# Mutating a minibinder against a maleylpyruvate isomerase domain protein

The target is a mycothiol-dependent maleylpyruvate isomerase metal-binding domain-containing protein from Actinomycetota.

Target sequence: MATNLINFTRAIYVFDAVVRRVPDDSWDFDSPCDEWSARDVLKHHCGVLDAMTATLKTGETVPPSMALEADQPLDRWSQSRDAVLEALDQPDILNLEGTFWFGPMSVDKWIQIVQWDSLAHAWDIGKSVAIDPLLPSDLCEISAAIIGAMHETALKWKLIKEPVAVPDGSSEPDKFLALIGRDPN

Starting binder: SAVEISADSLRRLTRRVQRRPGVSAEELRNMVVKQLAEDNPDVGEDDVSEESIREGFFPLFLALFMGPQ

In silico complex, binder last:
Amino acid sequence: MATNLINFTRAIYVFDAVVRRVPDDSWDFDSPCDEWSARDVLKHHCGVLDAMTATLKTGETVPPSMALEADQPLDRWSQSRDAVLEALDQPDILNLEGTFWFGPMSVDKWIQIVQWDSLAHAWDIGKSVAIDPLLPSDLCEISAAIIGAMHETALKWKLIKEPVAVPDGSSEPDKFLALIGRDPN
Amino acid sequence: SAVEISADSLRRLTRRVQRRPGVSAEELRNMVVKQLAEDNPDVGEDDVSEESIREGFFPLFLALFMGPQ
């Protein structure tokens, strides 16, 4: 099994573990994402995975949408999680190139972009409800390298906030969060 | 030659797309063309190049898949 697919799947299950720990009555607390509750963060990530699933199944690029119902957040999440992992369960899937609106991109590149986003949003939900997302240090190191390669572009388009300073010797999760403008404290 | 969407317009366009169900690829393309022309008043919608459209799509793709900060 390709390492990048393993790491993507691990990141999905980091997010899954946080989702399963959110108390039923806490989904409407504010998240660190402006104007978004924890439920909205979940809806966004479900929409991203559903767009991936739809694109992989039809060959036509589908934009993510959070215009979906998440009245039962665990059920809604489980649908999106299972669907995308099923859609990726194909021989040589990472070498498949999708034609996106901006041009071609491999599934391998695409899942790397979504991987670091899964970790970031696991932290966002965790902050909303005071749960430690338990971000794995190795995934955070890998994900920091992924966003690092596109960091200047992400800042130019204000897709992330300015990096936060962290002390020398900070953990890999703290360094990853700080790089993408999330304050780990 | 190439024209560019502003970061503020990108944010507004991203919000519009992500809050609507079933935006088609054609619809999305038309929204990008319109926004490029609005951000670059010397260029009409019919004069927006394919290169500019594709280059407008890349940041929109990132914004839609990365979510808010």

Every structure and every effect on binding described here is a computational prediction, not a measurement.

1. Are the binder mutations E4A and F58V, taken together, affinity-enhancing, affinity-reducing or affinity-neutral? Strongly affinity-reducing, by prediction. In the starting binder, E4 forms a salt bridge with target K156 and rests against target W157, while F58 in helix 3 meets target F102. The variant cannot be placed on the target with confidence. Removing both a charge and an aromatic ring plausibly loosens two footholds at once. The starting binder remains the parent sequence.

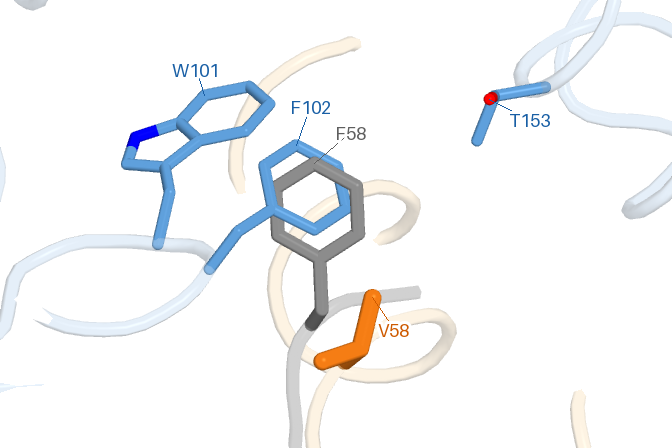
F58V beside target W101, F102 and T153, with the old side chain in gray, the new one in orange and target residues in blue. Only one of the repeated predictions is pictured each time, with dashes for its possible hydrogen bonds; the text counts only contacts that most of the models share.

2. If the parent sequence acquires V23M and L28F, which way does binding move? Downward, the prediction says. Binder loop position 23 touches target P63 with either side chain. In helix 2, L28 spans target P63 and W101, whereas F28 meets target T61 and P63 and leaves the tryptophan. Binder F58 also trades target F102 for M105. A poorer fit against the target's aromatic rings may be the cost, and neither mutation is kept.

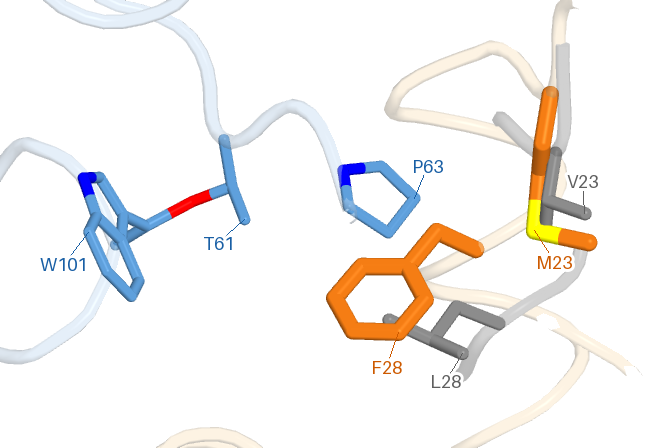
L28F and V23M with target T61, P63 and W101.

3. For the P59L and P68I variant, what is the direction of any change in binding? Upward: predicted binding improves. In binder helix 3, L59 keeps the proline's contact with target W157. In the binder's tail, P68 lies against target C33 and W36 and makes a backbone hydrogen bond to R182; I68 instead reaches target W116, L159 and I160. That greasy patch should suit isoleucine, and leucine may steady the helix, though the two effects cannot be separated. Both mutations join the parent sequence.

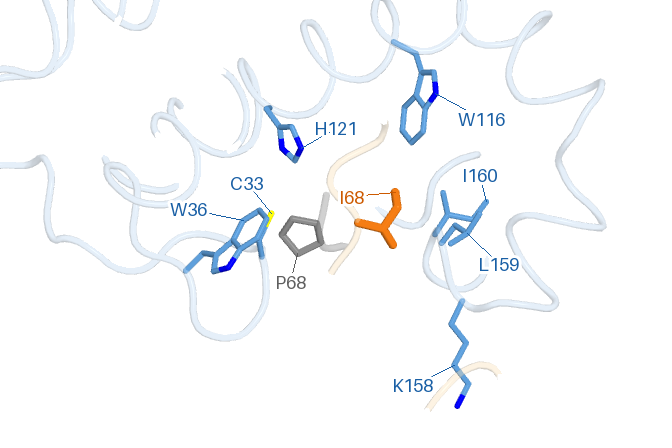
P68I among target C33, W36, W116, L159 and I160.

4. Would F57L with F65L be a gain or a loss for binding? A predicted gain. Both sit in binder helix 3, where L57 preserves the contacts with target W101 and F102. Binder F65 touches target V48, A51, P64 and W110, while L65 settles against V48 and I113 and makes a backbone hydrogen bond to target H44. Smaller hydrophobic side chains may seat the helix better, even though a salt bridge from binder D8 to target K158 disappears. Both mutations are carried forward.

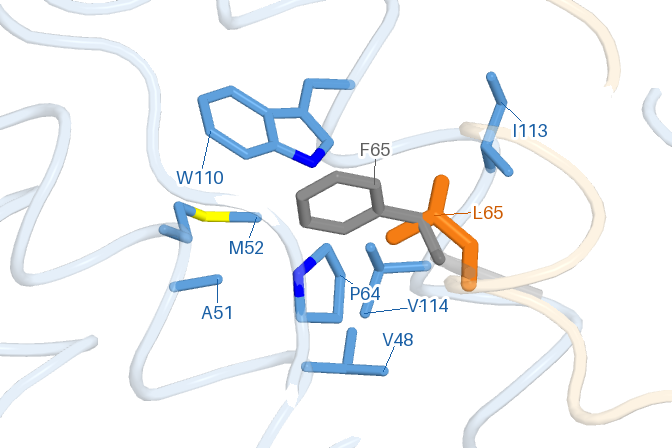
F65L with target V48, A51, P64, W110 and I113.

5. Does the pair I5L and A25E enhance affinity, reduce it or leave it alone? It is computed to be about neutral. Binder loop position 5 bonds to target W157 through its backbone, which leucine does equally well. In helix 2, E25 leans on target W101, which alanine only grazes, while binder L57 loses target F102. These shifts may offset each other, and the parent sequence stands.

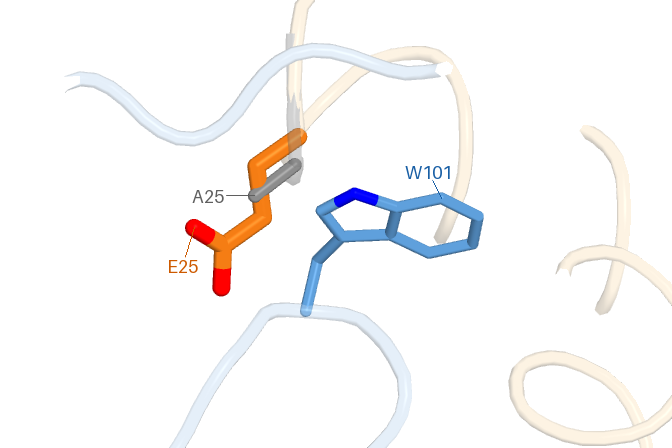
A25E next to target W101.

6. Suppose the parent sequence takes on F61Y and L64T: where does binding go? Sharply downward, in the model. Binder F61 nestles among target F100, W101, F102, M105 and W110. Tyrosine hydrogen-bonds to W110 but gives up F100 and M105. Binder T64 still touches target P64, with less hydrophobic surface than leucine offers. Added polarity may suit this oily face of helix 3 poorly, though either mutation could be responsible. Both are dropped.

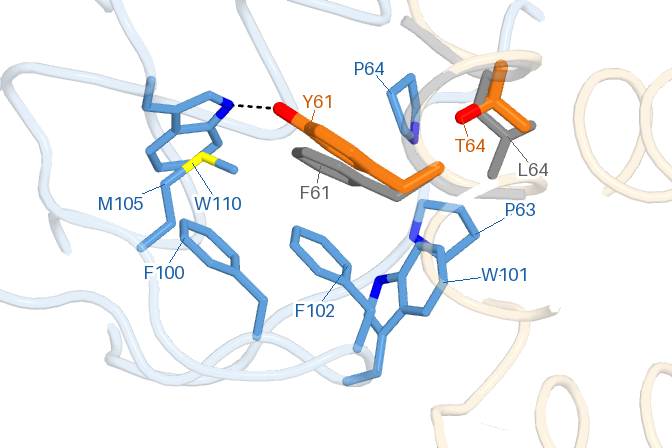
F61Y and L64T with target P64, F100, W101, F102, M105 and W110.

7. In which direction, if any, do L59F and M66W shift binding? No real shift is predicted. Binder F59 adds target T153 to its W157 contact. Binder W66 retains methionine's contacts with target W116, L159 and H121, adds D117, I147 and M150, and hydrogen-bonds to the backbone of target I113. There appears to be room for larger rings, but the extra contacts bring no clear benefit, so the parent sequence is unchanged.

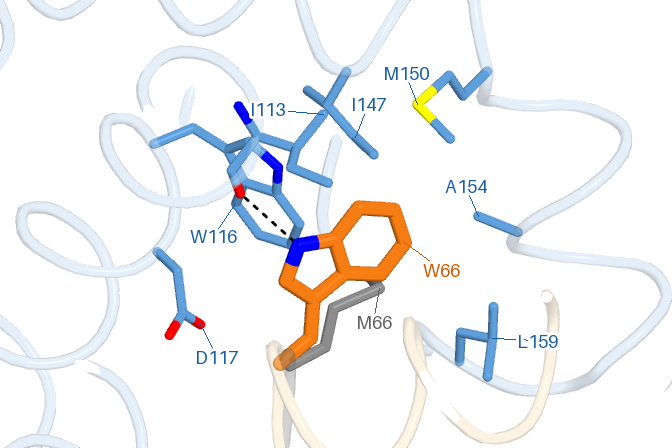
M66W amid target I113, W116, D117, I147, M150 and L159.

8. Is L59Q with L64F a gain or a loss? A large predicted loss. Binder Q59 still lies against target W157, now offering a polar amide to the ring. Binder F64 keeps target P64 and adds W101 and a backbone hydrogen bond to H44. Meanwhile, binder L57 loses target W101, R54 loses target F102, and I5 loses its bond to target W157. The pair may disturb how the binder sits, and it is discarded.

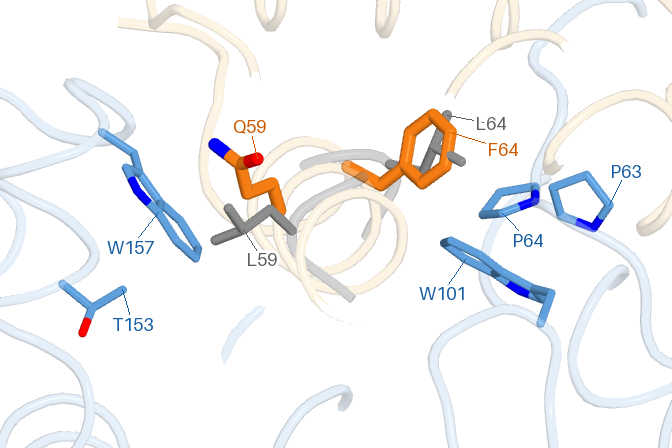
L64F and L59Q with target P63, P64, W101, T153 and W157.

9. What would you expect from Q18Y and L57D, a gain or a loss? Seemingly a heavy loss, as modelled. In binder helix 1, Y18 keeps glutamine's backbone bonds to target S65 and M66 and adds contacts with target W36, P64 and A67. Binder D57 holds on to target F102 but loses W101. Placing a charge against aromatic rings is the likelier problem, although it is not tested alone. Neither mutation is kept.

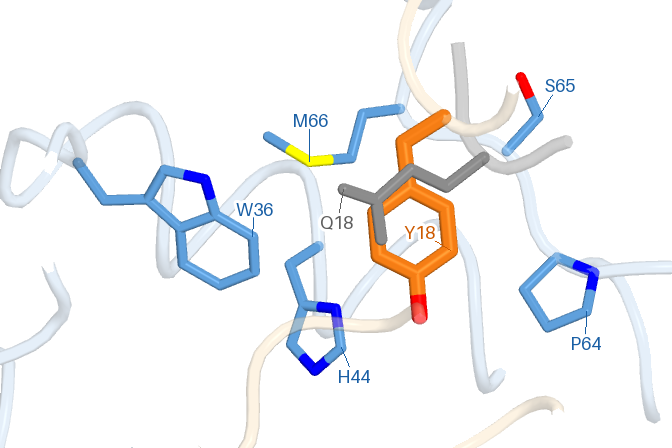
Q18Y near target W36, H44, P64, S65 and M66.

10. How should V17P with L57Y be classed: enhancing, reducing or neutral? Strongly reducing for predicted affinity. In the parent sequence, V17 only brushes target P63 and P64, and L57 rests on target W101 and F102. The variant has no reliable bound arrangement, so there are no new contacts to read. Proline may disrupt helix 1, or tyrosine's hydroxyl may be unwelcome where phenylalanine was accommodated. The parent sequence stays.

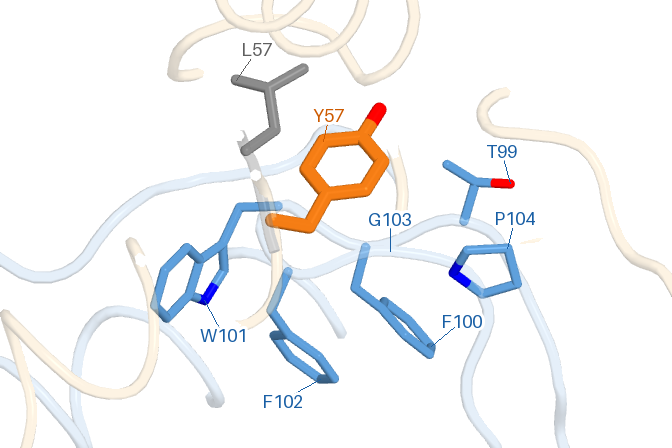
L57Y alongside the target stretch from T99 to P104.

11. If L28Y and L65W enter the parent sequence, which way does binding move? Far downward, by prediction. Binder Y28 keeps target P63 but loses W101, as F28 did. Binder W65 adds target W101 and V114 to leucine's contacts, while binder L57 loses W101 and F61 loses target M105. The bulky tryptophan may crowd its neighbours out of place, and position 28 may contribute too. Both are set aside.

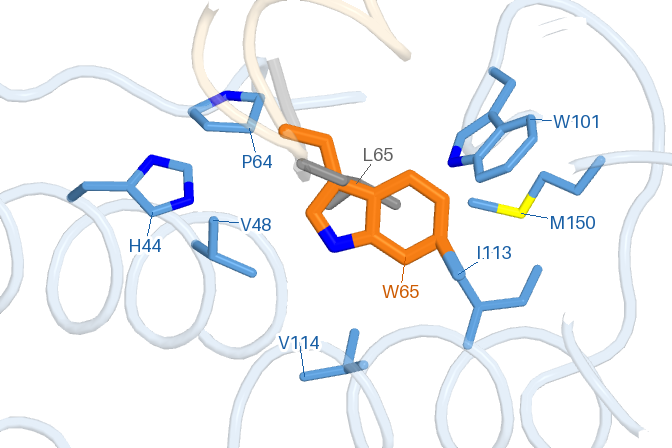
L65W with target H44, V48, W101, I113 and V114.

12. For R54Q with Q69Y, does binding change in either direction? Not appreciably, in the computation. Binder R54 in helix 3 lies against target F102, whereas Q54 only skims target W101 and G103. At the binder's C terminus, Y69 adds target P32 and R182 to glutamine's C33 and K161. The changes may cancel, or both may matter little. The parent sequence is retained.

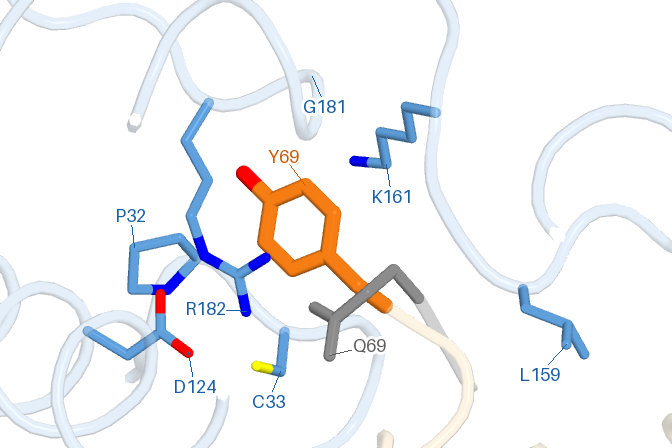
Q69Y beside target P32, C33, K161 and R182.

13. Would F61W and M66Q amount to a gain or a loss? Neither is predicted. Binder W61 keeps all of phenylalanine's partners and adds target I113, consistent with this site accepting a large hydrophobic ring. Binder Q66 still touches target W116 but gives up methionine's contact with L159 and backbone bond to H121. Position 66 looks fairly tolerant, unless W61 masks a cost. Neither mutation is adopted.

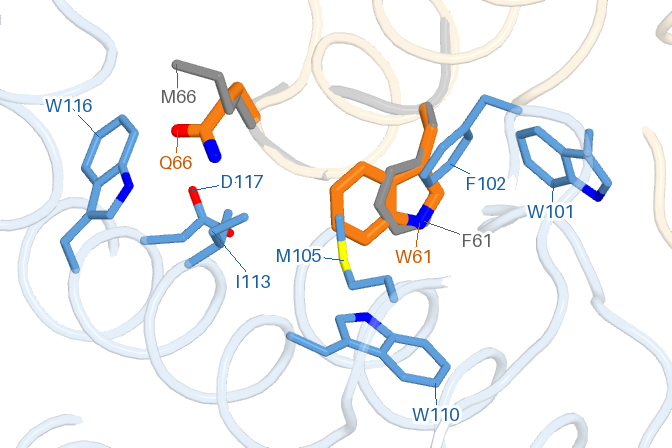
F61W and M66Q with target W101, F102, M105, W110, I113 and W116.

14. In your view, is L64V with Q69Y a gain or a loss? Seemingly a loss, going by the prediction. Binder V64 touches target P64 as leucine does, and Y69 this time keeps target K161 but not C33. Because Q69Y was tolerated in trial 12, suspicion falls on valine, which is shorter than leucine and less comfortable in a helix. The contacts alone do not settle it, and the parent sequence holds.

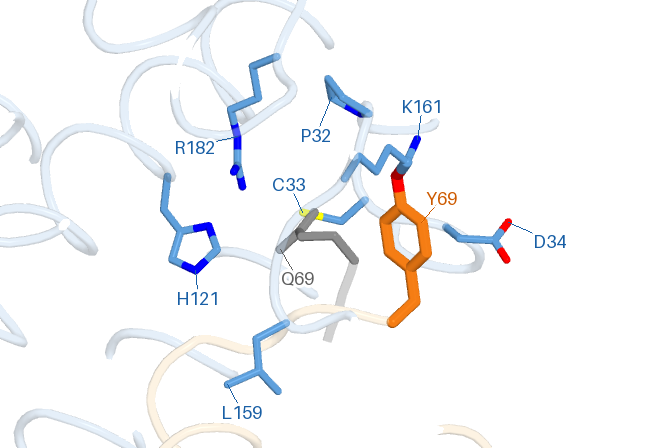
Q69Y with target P32, C33, D34, K161 and R182.

15. Are L28Y and L59F together affinity-enhancing, affinity-reducing or neutral? Markedly affinity-reducing, as computed. Binder Y28 again keeps target P63 and loses W101, while F59 adds target T153 to W157. Binder L65 also comes away from target I113. Since L59F was tolerated in trial 7, the ring at position 28 is the more probable cause. Both mutations are left behind.

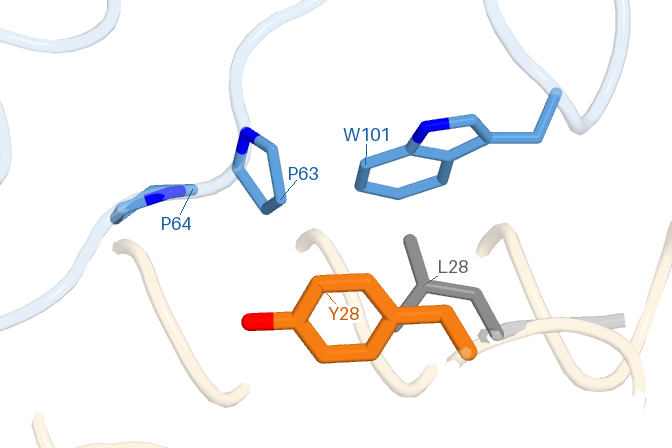
L28Y near target P63, P64 and W101.

16. Were the parent sequence to acquire L59M and L65Q, where would binding go? Probably nowhere; the prediction stays flat. Binder M59 remains a hydrophobic partner for target W157 and also reaches T153. Binder Q65 loses target V48 but preserves the I113 contact and the backbone bond to H44. Modest size may therefore count for more than strict hydrophobicity at position 65. The parent sequence is unchanged.

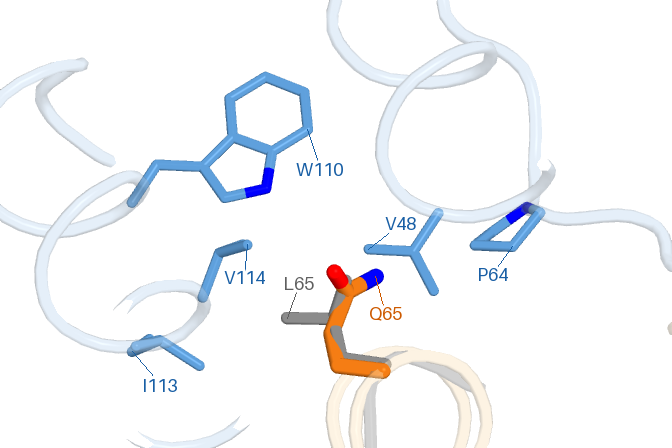
L65Q among target V48, P64, W110, I113 and V114.

17. What direction does binding take with E55F and Q69Y? No clear change is predicted. In binder helix 3, E55 hardly reaches target W157, whereas F55 lies against it. Binder Y69 adds target P32 and R182, as in trial 12. These contacts may be too peripheral to matter, and neither mutation is taken up.

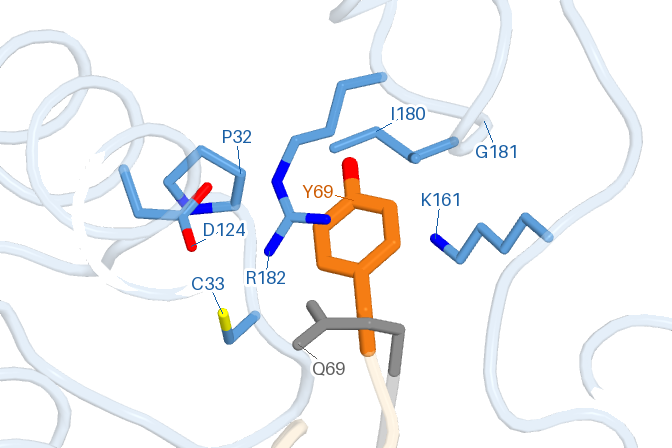
Q69Y with target P32, C33, K161, G181 and R182.

18. Would V17T with E55Y be a gain or a loss? Neither one, by prediction. Like valine, binder T17 only grazes the target around P63 and P64. Binder Y55 makes the contact with target W157 that glutamate barely manages, and binder M66 picks up target M150. Another ring against W157 again seems to add little, so the parent sequence stays.

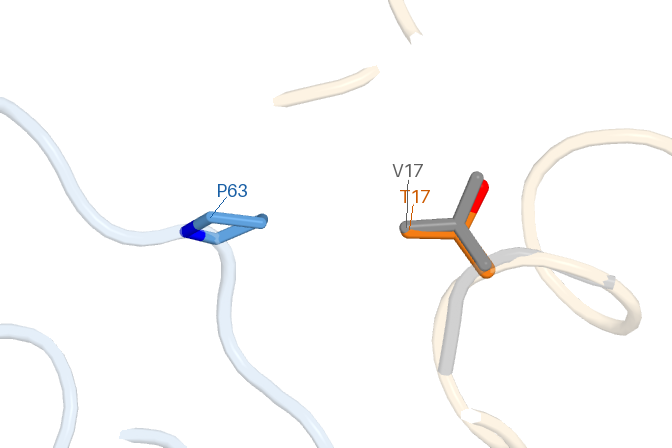
V17T next to target P63.

The best design is the one from trial 4. It carries F57L, P59L, F65L and P68I, has a confidently modelled interface, and is predicted to bind far better than the starting binder.

Final binder: SAVEISADSLRRLTRRVQRRPGVSAEELRNMVVKQLAEDNPDVGEDDVSEESIREGLFLLFLALLMGIQ

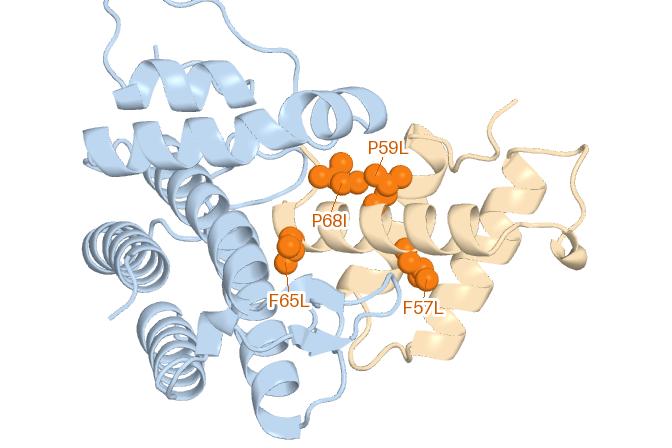
The whole final complex, with the target in pale blue, the binder in pale orange and the side chains that differ from the start as orange spheres.

What the predictions favor against this target is a hydrophobic face on binder helix 3, with side chains sized to fit. Binder L57, F58 and F61 cover the target's aromatic patch around W101 and F102, with tryptophan also tolerated at 61. Binder L59 meets target W157, L64 meets target P64, and L62 and M66 lie against target L159. Leucine is favored at 57 and 65, and a hydrophobic residue at 59. Isoleucine at 68 belongs to an improving pair, although its contacts do not persist in the final model.

Around that core, the predictions favor keeping binder L28 against target P63 and W101, the salt bridge from binder E4 to target K156, and the backbone bonds from binder Q18 to target S65 and M66. They argue against aromatic rings at binder position 28, aspartate or tyrosine at 57, and replacing L64 with threonine, valine or phenylalanine. Proline at 17, valine at 58, glutamine at 59, tyrosine at 61 and tryptophan at 65 are also suspect, though every warning rests on paired mutations. Extra aromatic bulk at 55, 66 or 69 can add contacts, but it brings no predicted gain in binding.